# Side-chain changes in a nanobody directed at a nickel-type superoxide dismutase maturation protease

The starting design was a 124-residue nanobody (VHH) modelled against the nickel-type superoxide dismutase maturation protease of a Candidatus Saccharibacteria bacterium, possibly a single domain of it.

Target sequence: MKKMLYIRRVVGKSMWPILDPEQVVLVMRKRRYREEDVVVILHDGKEKIKRIREEHRGRFDMRGDNPARSTDSRHFGLIEKSDIIGKVIWPRV

Starting design: QVQLQQSGGGLVQAGGSLRLSCAASGRTSSRLAVGWFRQAPGKEREFVGGILLSSGAITYADSVRGRFTISRDDAKATVYLQMNSLKPEDTAVYYCATLVDEENYFSDDTYDIWGQGTQVTVSS

The predicted pose of the binder on its target:
């Protein structure tokens, strides 16, 4: 079975105040992701934490919960499912 | 290395209770967290609740909050899922899983170990 569970440390403030910098999160790889899931994505060679605002035909519009401090789909467009590492399952969104 | 053995489960009528156990053996001090998951037929495996072992912090999925309780017995390296007020929609195979870090540094070399699964069936 492929690795399904990950532990990650939050970097930056794109999800503040829901997630604090340096906060530990648990991440689960899933086959399907839904609107409002907070996910870890691989973009531009880096892992980023964002919320799925909208899904359209297998592509995802990503947003940070802190718009002023977030570089997200407003800047780099939609994300493919294959670039989603997993869903934050802890803490609660 | 860590191994998990699940016990509990079975058939119960709606409104009933069950307690699931997840006993760890091996290098149990390397565990960072224990989670409970479930998978109903035709559905993807979903998170039910979990505990961070160092802090004791516990969280639950919204669908089970108030009905399910996670507890631990460190002498037995065992984590429990007490399931109360069971509903037919709780019917699933339940899995426990643990995230292991041999160096205890939250590094990328962590790995996950899964229990064998326990069927829970809630009849109406």
């Amino acid at each position: 079975m492929k690795k399904m569970l990950y532990i990650r440390r939050v970097v930056g403030k794109s999800m503040w105040p829901i997630l604090d910098p340096e906060q530990v999160v648990l991440v689960m790889r899933k086959r399907r992701y839904r609107e409002e899931d907070v996910v870890v994505i691989l973009h531009d060679g880096k892992e980023k934490i964002k919320r799925i605002r909208e899904e359209h035909r297998g592509r995802f519009d990503m947003r940070g919960d802190n718009p002023a401090r977030s570089t997200d789909s407003r800047h780099f467009g939609l994300i493919e499912k294959s670039d989603i590492i997993g869903k934050v399952i802890w803490p609660r969104v | 290395q860590v191994q998990l053995q699940q016990s509990g489960g079975g058939l119960v009528q709606a409104g009933g209770s069950l307690r699931l156990s997840c006993a760890a053996s091996g290098r149990t001090s390397s565990r960072l967290a224990v989670g409970w998951f479930r998978q109903a037929p035709g559905k993807e495996r979903e998170f039910v609740g979990g505990i961070l072992l160092s802090s004791g912090a516990i969280t639950y999925a919204d669908s089970v909050r108030g009905r399910f309780t996670i507890s631990r017995d460190d002498a037995k390296a065992t984590v429990y899922l007490q399931m109360n007020s069971l509903k037919p929609e709780d019917t699933a195979v339940y899995y426990c899983a643990t995230l292991v870090d041999e160096e205890n540094y939250f590094s990328d070399d962590t790995y996950d170990i899964w229990g064998q699964g326990t069927q829970v069936t809630v009849s109406s």

Numbering is sequential along each chain rather than by an antibody scheme. The binder lay across a hydrophobic strand surface, with framework Phe37, Phe47 and Trp114 covering target Met4, Leu5, Met28 and Ile89. In CDR2, Leu52, Ala57 and Thr59 gathered around target Trp90, while CDR3 ran along target Lys3 to Ile7.

All structures and binding effects were predicted from computer models, not measured. Each mutant was built on and compared with the best design so far, and its changes were dropped unless described as carried forward.

## Mutant 1: p.Ala33Thr, p.Ala57Tyr, p.Ala97Arg

The reading for p.Ala33Thr, p.Ala57Tyr and p.Ala97Arg together was a large loss in predicted affinity. No reliable pose emerged. Binder Ala33 had lacked a steady contact, Ala57 had rested on target Trp90, and Ala97 had grazed target Leu5. All three side chains grew, so crowding was plausible, but no single change could be blamed.

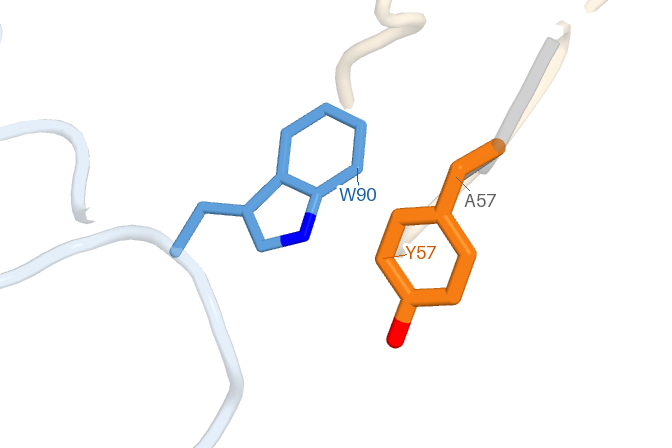
p.Ala57Tyr overlaid on the earlier pose beside target Trp90, with the old side chain gray, the new one orange and target residues blue. These views use one predicted model apiece and draw its polar contacts as dashes; the text follows the consensus of the predictions, so the two can differ.

## Mutant 2: p.Arg31Ile, p.Ala57Leu, p.Ile58Thr

Given p.Arg31Ile, p.Ala57Leu and p.Ile58Thr, the mutant was expected to bind about as well as the starting design. Binder position 31 in CDR1 had no steady contact either way. Leu57 only brushed target Trp90, where alanine had packed, and position 58 stayed at that ring's margin.

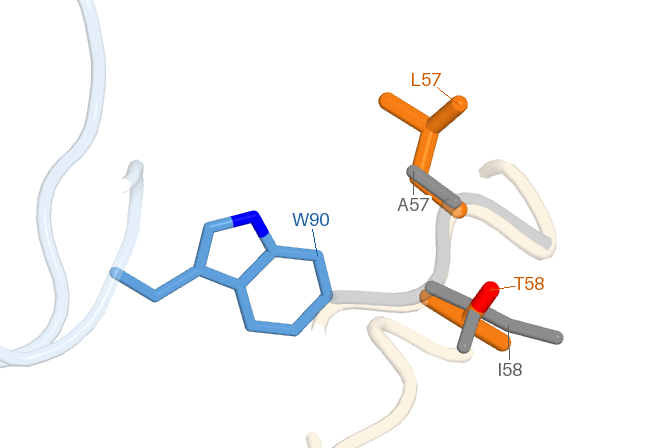
p.Ala57Leu and p.Ile58Thr beside target Trp90.

## Mutant 3: p.Leu99Tyr

The change p.Leu99Tyr was made in CDR3, and the predicted outcome for binding was a steep decline. Leucine had packed against target Leu5, Tyr6 and Ile7, whereas tyrosine left the placement uncertain. A long, rigid ring with a polar tip probably fitted this hydrophobic site poorly.

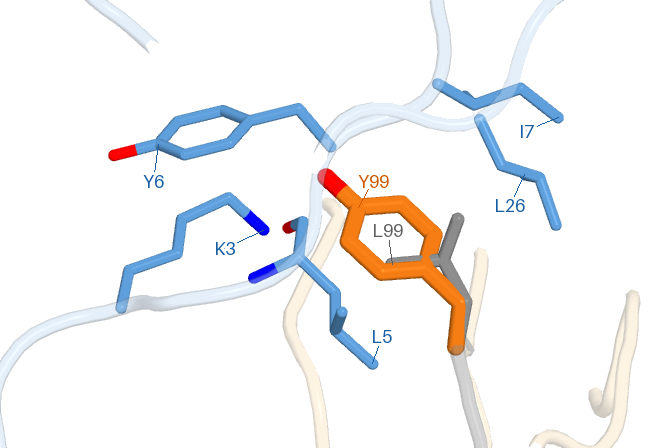
p.Leu99Tyr overlaid on the earlier pose, among target Lys3, Leu5, Tyr6, Ile7 and Leu26.

## Mutant 4: p.Asp112Glu

For p.Asp112Glu, the prediction was no real difference in affinity. In CDR3, aspartate had packed on target Lys3 and Leu5 and hydrogen-bonded to the Met4 backbone. The longer glutamate packed on target Met4 and Leu5 and bonded to both backbones. Binder Phe106 meanwhile left target Ile7 and Val24, perhaps offsetting any benefit.

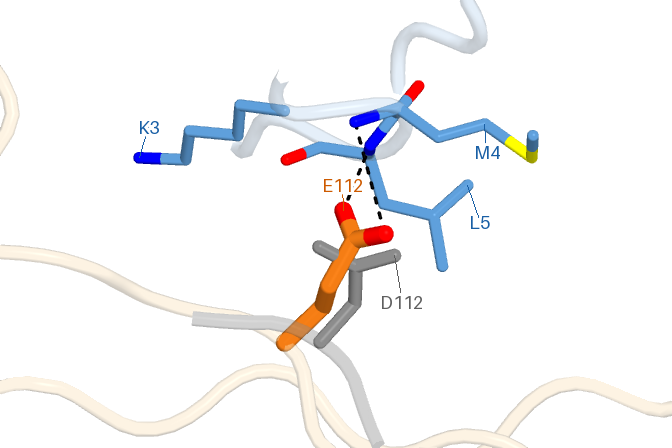
p.Asp112Glu beside target Lys3, Met4 and Leu5.

## Mutant 5: p.Thr59Ser

With p.Thr59Ser, the mutant was expected to far surpass the starting design in binding. Serine kept the contact with target Trp90. In addition, the backbone of binder Gly50 hydrogen-bonded to Trp90, and binder Ala33 and Leu52 reached target Leu26. Removing threonine's methyl group may have let CDR2 settle closer. The change was carried forward.

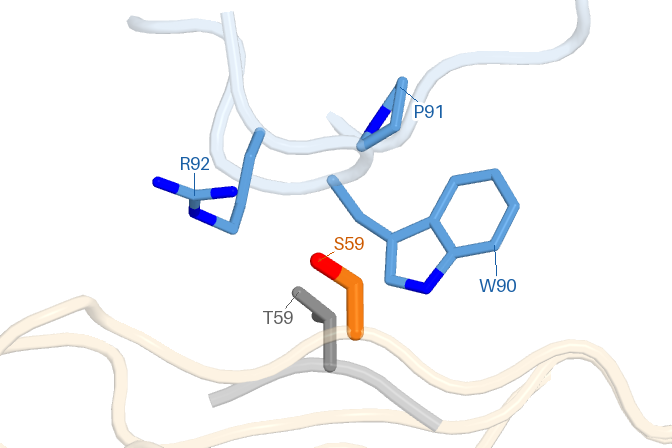
p.Thr59Ser beside target Trp90, Pro91 and Arg92.

## Mutant 6: p.Ala97Met

The binder received p.Ala97Met, and predicted binding declined sharply. Alanine, at the base of CDR3, had only skimmed target Leu5, and methionine yielded no dependable pose. Together with the arginine in mutant 1, this suggested little room for a long side chain, even a hydrophobic one.

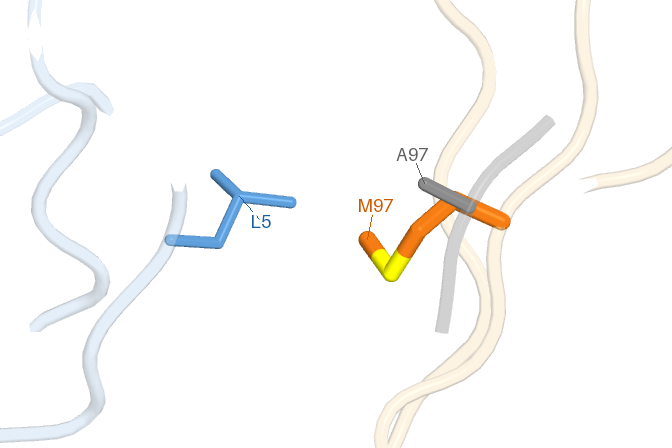
p.Ala97Met beside target Leu5.

## Mutant 7: p.Phe106Gly, p.Asp112Glu

The pair p.Phe106Gly and p.Asp112Glu pointed to a gain in predicted affinity. Binder Phe106 by then had no steady contact, nor did glycine. Glu112 again bonded to the backbone of target Met4 and Leu5, while binder Leu99 lost target Ile7. Glu112 alone had been neutral on the starting design, so the gain might have reflected the glycine, the new background or the combination. Both changes were carried forward.

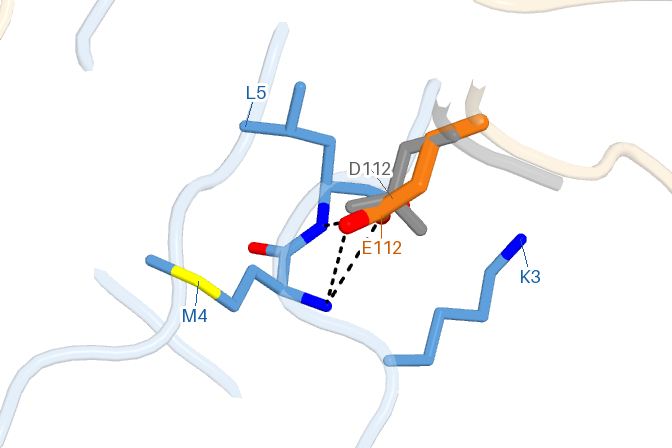
p.Asp112Glu with target Lys3, Met4 and Leu5.

## Mutant 8: p.Asp109Glu

Given p.Asp109Glu, the mutant was expected to equal the best design so far in binding. Neither acid at this CDR3 position steadily engaged the target, and the charge was conserved.

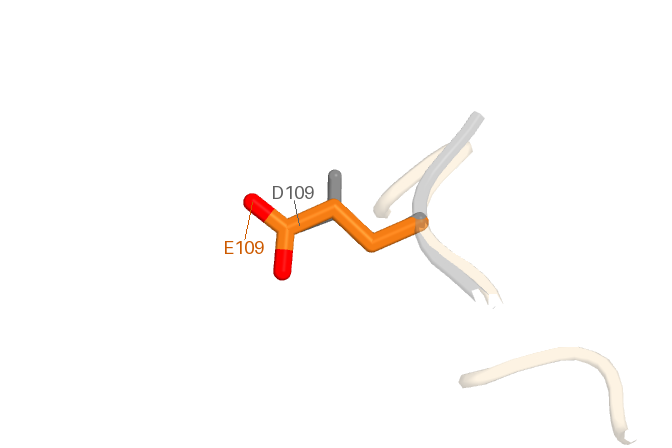
p.Asp109Glu, with no target residue near enough to be drawn.

## Mutant 9: p.Tyr111Asn, p.Glu112Ile

The changes p.Tyr111Asn and p.Glu112Ile were made in CDR3, and the modelled outcome was a large decline in binding. The complex could not be placed with confidence. Binder Tyr111 had merely grazed target Lys3, but Glu112 had bonded to the backbone of target Met4 and Leu5, which isoleucine's side chain cannot do. That was the likelier cause, although it was not isolated.

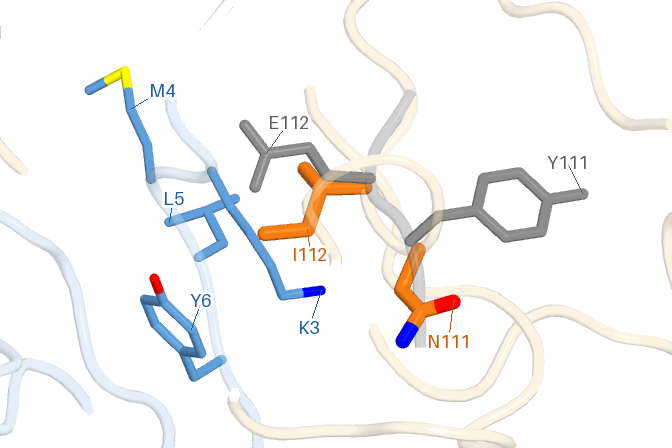
p.Glu112Ile and p.Tyr111Asn overlaid on the earlier pose, beside target Lys3, Met4, Leu5 and Tyr6.

## Mutant 10: p.Ala33Val, p.Ala57Tyr, p.Ser59Met

The reading for p.Ala33Val, p.Ala57Tyr and p.Ser59Met was a loss in predicted affinity. Binder Ser59 had packed on target Trp90 and Pro91 and bonded to the Arg92 backbone; methionine, lacking a hydroxyl, kept only Trp90. Tyr57 still packed on Trp90, but Val33 loosened from target Leu26, and binder Phe47 and Gly50 lost their hold on Trp90. The added bulk may collectively have unseated this side of the interface.

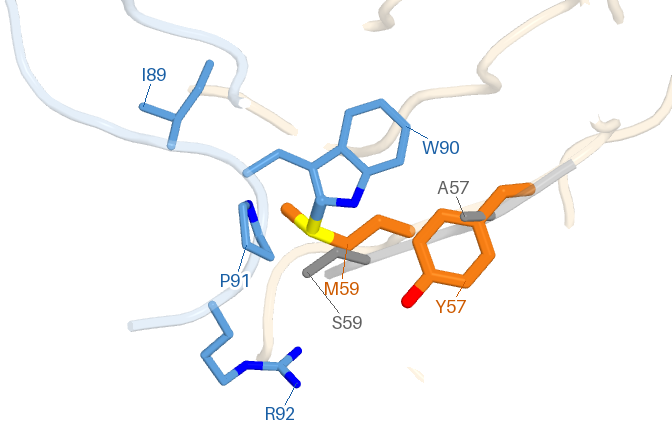
p.Ser59Met and p.Ala57Tyr beside target Ile89, Trp90, Pro91 and Arg92.

## Mutant 11: p.Leu52Ile, p.Leu99Ile, p.Tyr111Glu

Carrying p.Leu52Ile, p.Leu99Ile and p.Tyr111Glu, the mutant was expected to surpass the best design so far in binding. Binder Leu99 had been packing only on target Leu5, whereas Ile99 also reached Tyr6 and Ile7, perhaps because its earlier branch point suited that strand. Binder Ile52 kept target Leu26 and Trp90 but released Val24, and Glu111 made no steady contact. This mutant could not separate their contributions, and all three were carried forward.

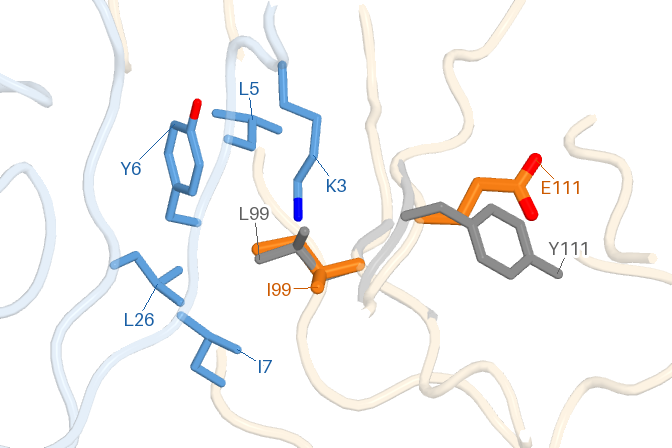
p.Leu99Ile and p.Tyr111Glu with target Lys3, Leu5, Tyr6, Ile7 and Leu26.

## Mutant 12: p.Ile99Leu, p.Asp109Glu

The binder received p.Ile99Leu and p.Asp109Glu, and predicted binding declined. Leucine touched target Leu5, Tyr6 and Ile7 just as isoleucine had, Glu109 stayed unengaged, and binder Glu112 gained target Lys3. These contacts did not explain the decline.

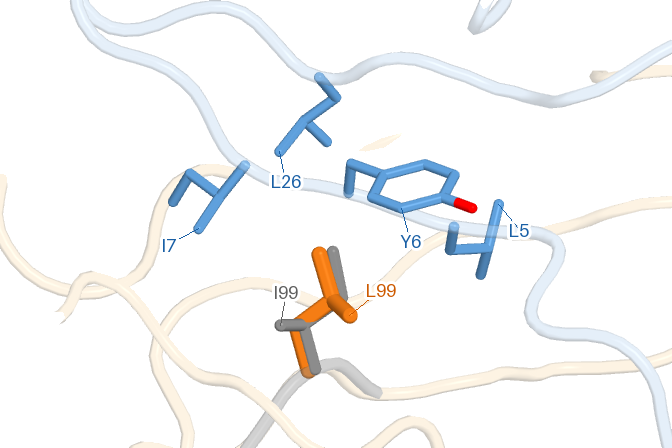
p.Ile99Leu among target Leu5, Tyr6, Ile7 and Leu26.

## Mutant 13: p.Ile58Thr, p.Asp109Glu

For p.Ile58Thr with p.Asp109Glu, the prediction was a large loss in affinity. The contacts offered no reason: binder position 58 still skimmed target Trp90, and position 109 remained free. Isoleucine may have supported CDR2 from within, though any such role depended on context, since Thr58 had been tolerated in mutant 2.

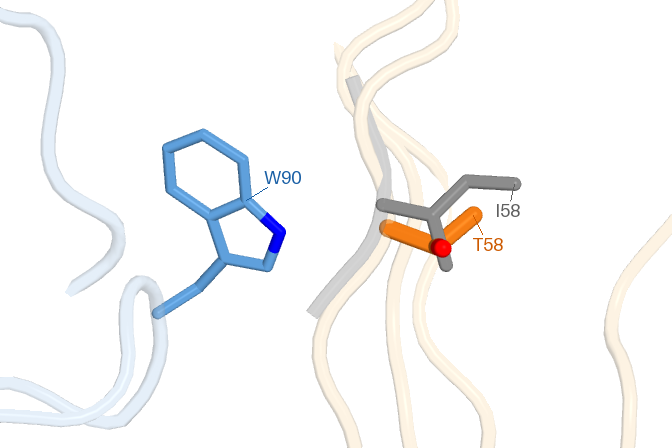
p.Ile58Thr beside target Trp90.

## Mutant 14: p.Ile52Ala, p.Ile58Thr, p.Asp109Glu

Given p.Ile52Ala, p.Ile58Thr and p.Asp109Glu, the mutant was expected to fall short of the best design so far in binding. The shorter Ala52 kept target Trp90 but lost Leu26. Binder Leu32, Ala33 and Phe47 also parted from target Ile7, Leu26 and Trp90, respectively. The decline was nevertheless milder than in mutant 13, so it could not be assigned to the alanine.

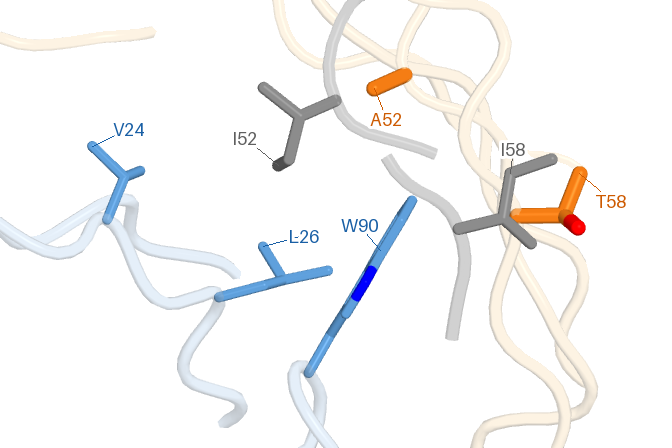
p.Ile52Ala and p.Ile58Thr with target Val24, Leu26 and Trp90.

## Mutant 15: p.Ile99Leu

The change p.Ile99Leu was made alone, and the predicted outcome for binding was a steep decline. Leucine held target Leu5 and Ile7 but not Tyr6. Binder Phe47 also left target Trp90, and binder Thr110 lost a hydrogen bond to target Lys3. Side-chain shape apparently mattered beyond hydrophobicity, suggesting that Ile99 had contributed to the gain in mutant 11.

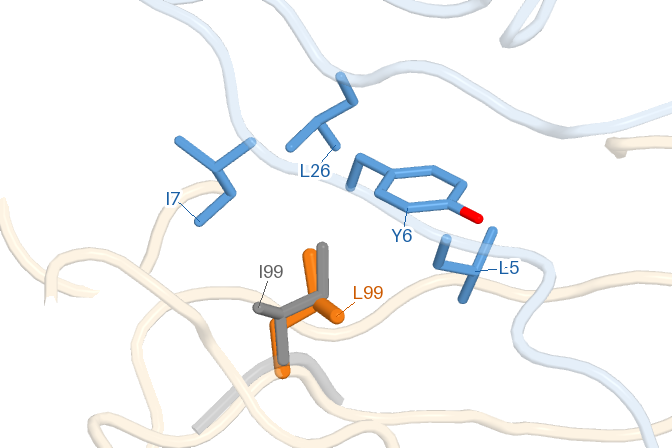
p.Ile99Leu beside target Leu5, Tyr6, Ile7 and Leu26.

## Mutant 16: p.Asp109Glu

Repeated on this background, p.Asp109Glu gave no real difference in predicted affinity. Neither side chain made a steady contact. This pointed to p.Ile58Thr as the probable source of the loss in mutant 13.

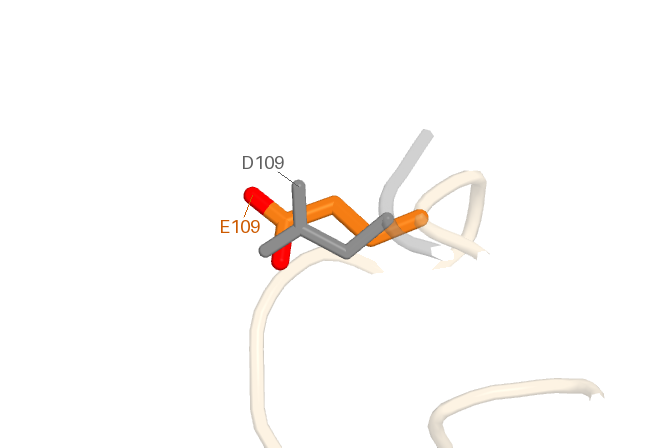
p.Asp109Glu, with no target residue close enough to show.

## Mutant 17: p.Ile52Ala, p.Ile99Leu, p.Asp109Glu

With p.Ile52Ala, p.Ile99Leu and p.Asp109Glu, the mutant was expected to bind less well than the best design so far. Binder Ala52 and Ala33 lost target Leu26, Leu99 lost target Tyr6, and Leu32 lost target Ile7. Binder Gly50 no longer bonded to target Trp90, and a new bond from binder Glu44 to the target Arg32 backbone apparently did not compensate. The decline resembled that of mutant 12, which had retained Ile52.

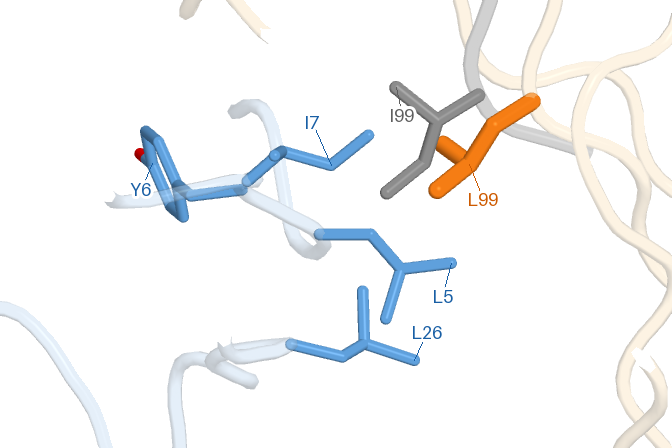
p.Ile99Leu with target Leu5, Tyr6, Ile7 and Leu26.

## Mutant 18: p.Ala33Val

The change p.Ala33Val was made in CDR1, and modelled binding declined. Alanine had packed on target Leu26, whereas valine only brushed target Ile7, Leu26 and Trp90. Binder Ile52 lost Leu26, and binder Phe47 and Gly50 lost Trp90. As may have happened in mutant 10, the branched side chain seemed to prop the surfaces apart.

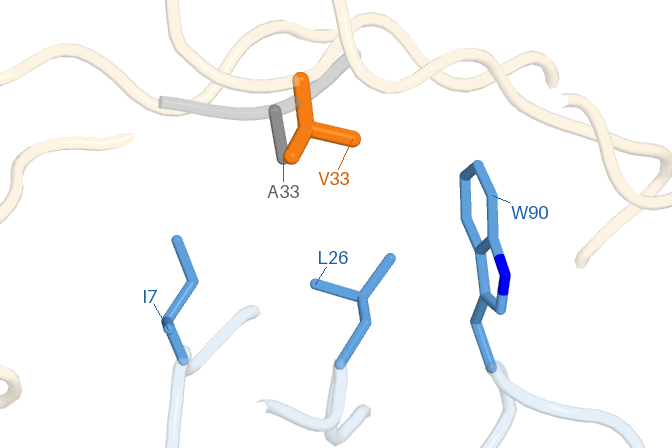
p.Ala33Val among target Ile7, Leu26 and Trp90.

## Mutant 19: p.Ile58Thr, p.Ile99Leu, p.Asp109Glu

The reading for p.Ile58Thr, p.Ile99Leu and p.Asp109Glu was a large loss in predicted affinity. Binder Thr58 stayed marginal to target Trp90, Glu109 stayed free, and Leu99 lost target Tyr6. Binder Leu32, Ala33 and Phe47 released target Ile7, Leu26 and Trp90, respectively. New contacts at the edges, from binder Glu44 and Glu112, seemed a poor exchange for this hydrophobic packing.

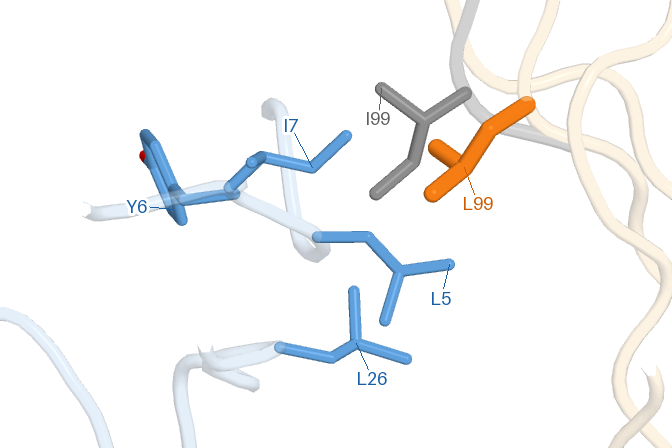
p.Ile99Leu next to target Leu5, Tyr6, Ile7 and Leu26.

## The final design and the target's preferences

The best design overall was mutant 11, carrying p.Leu52Ile, p.Thr59Ser, p.Leu99Ile, p.Phe106Gly, p.Tyr111Glu and p.Asp112Glu. It had a confidently modelled interface and was predicted to bind far better than the starting design.

Final design: QVQLQQSGGGLVQAGGSLRLSCAASGRTSSRLAVGWFRQAPGKEREFVGGIILSSGAISYADSVRGRFTISRDDAKATVYLQMNSLKPEDTAVYYCATIVDEENYGSDDTEEIWGQGTQVTVSS

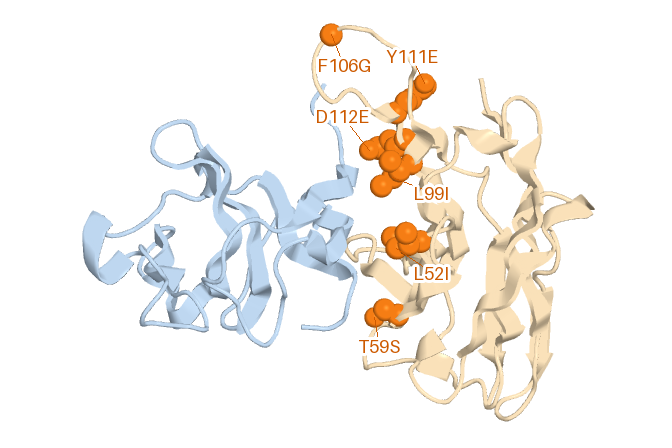
The final complex, with the target pale blue, the binder pale orange and side chains differing from the start as orange spheres.

The predictions favored close coverage of the hydrophobic surface formed by target Leu5, Ile7, Leu26, Met28, Ile89 and Trp90. Binder Phe37, Phe47 and Trp114 supplied aromatic packing, and Leu32, Ile52 and Ile99 aliphatic packing. Position 99 did best with isoleucine, and small side chains were preferred at positions 33 and 97 (alanine) and 59 (serine).

At the rim, the favored design bonded to the target's backbone, through binder Glu112 at Met4 and Leu5 and binder Ser59 at Arg92. Binder Glu44 and Asp62 formed salt bridges with target Lys30 and Arg92, respectively, although neither was varied.

The predictions disfavored tyrosine at binder position 99, added bulk at 33, 59 and 97, and probably threonine at 58 in the final background. A mutant lacking the acid at 112 also fared poorly, whereas position 109 accepted either acid. Near this target's hydrophobic strands, a methyl group or a shifted branch point was enough to alter predicted binding greatly.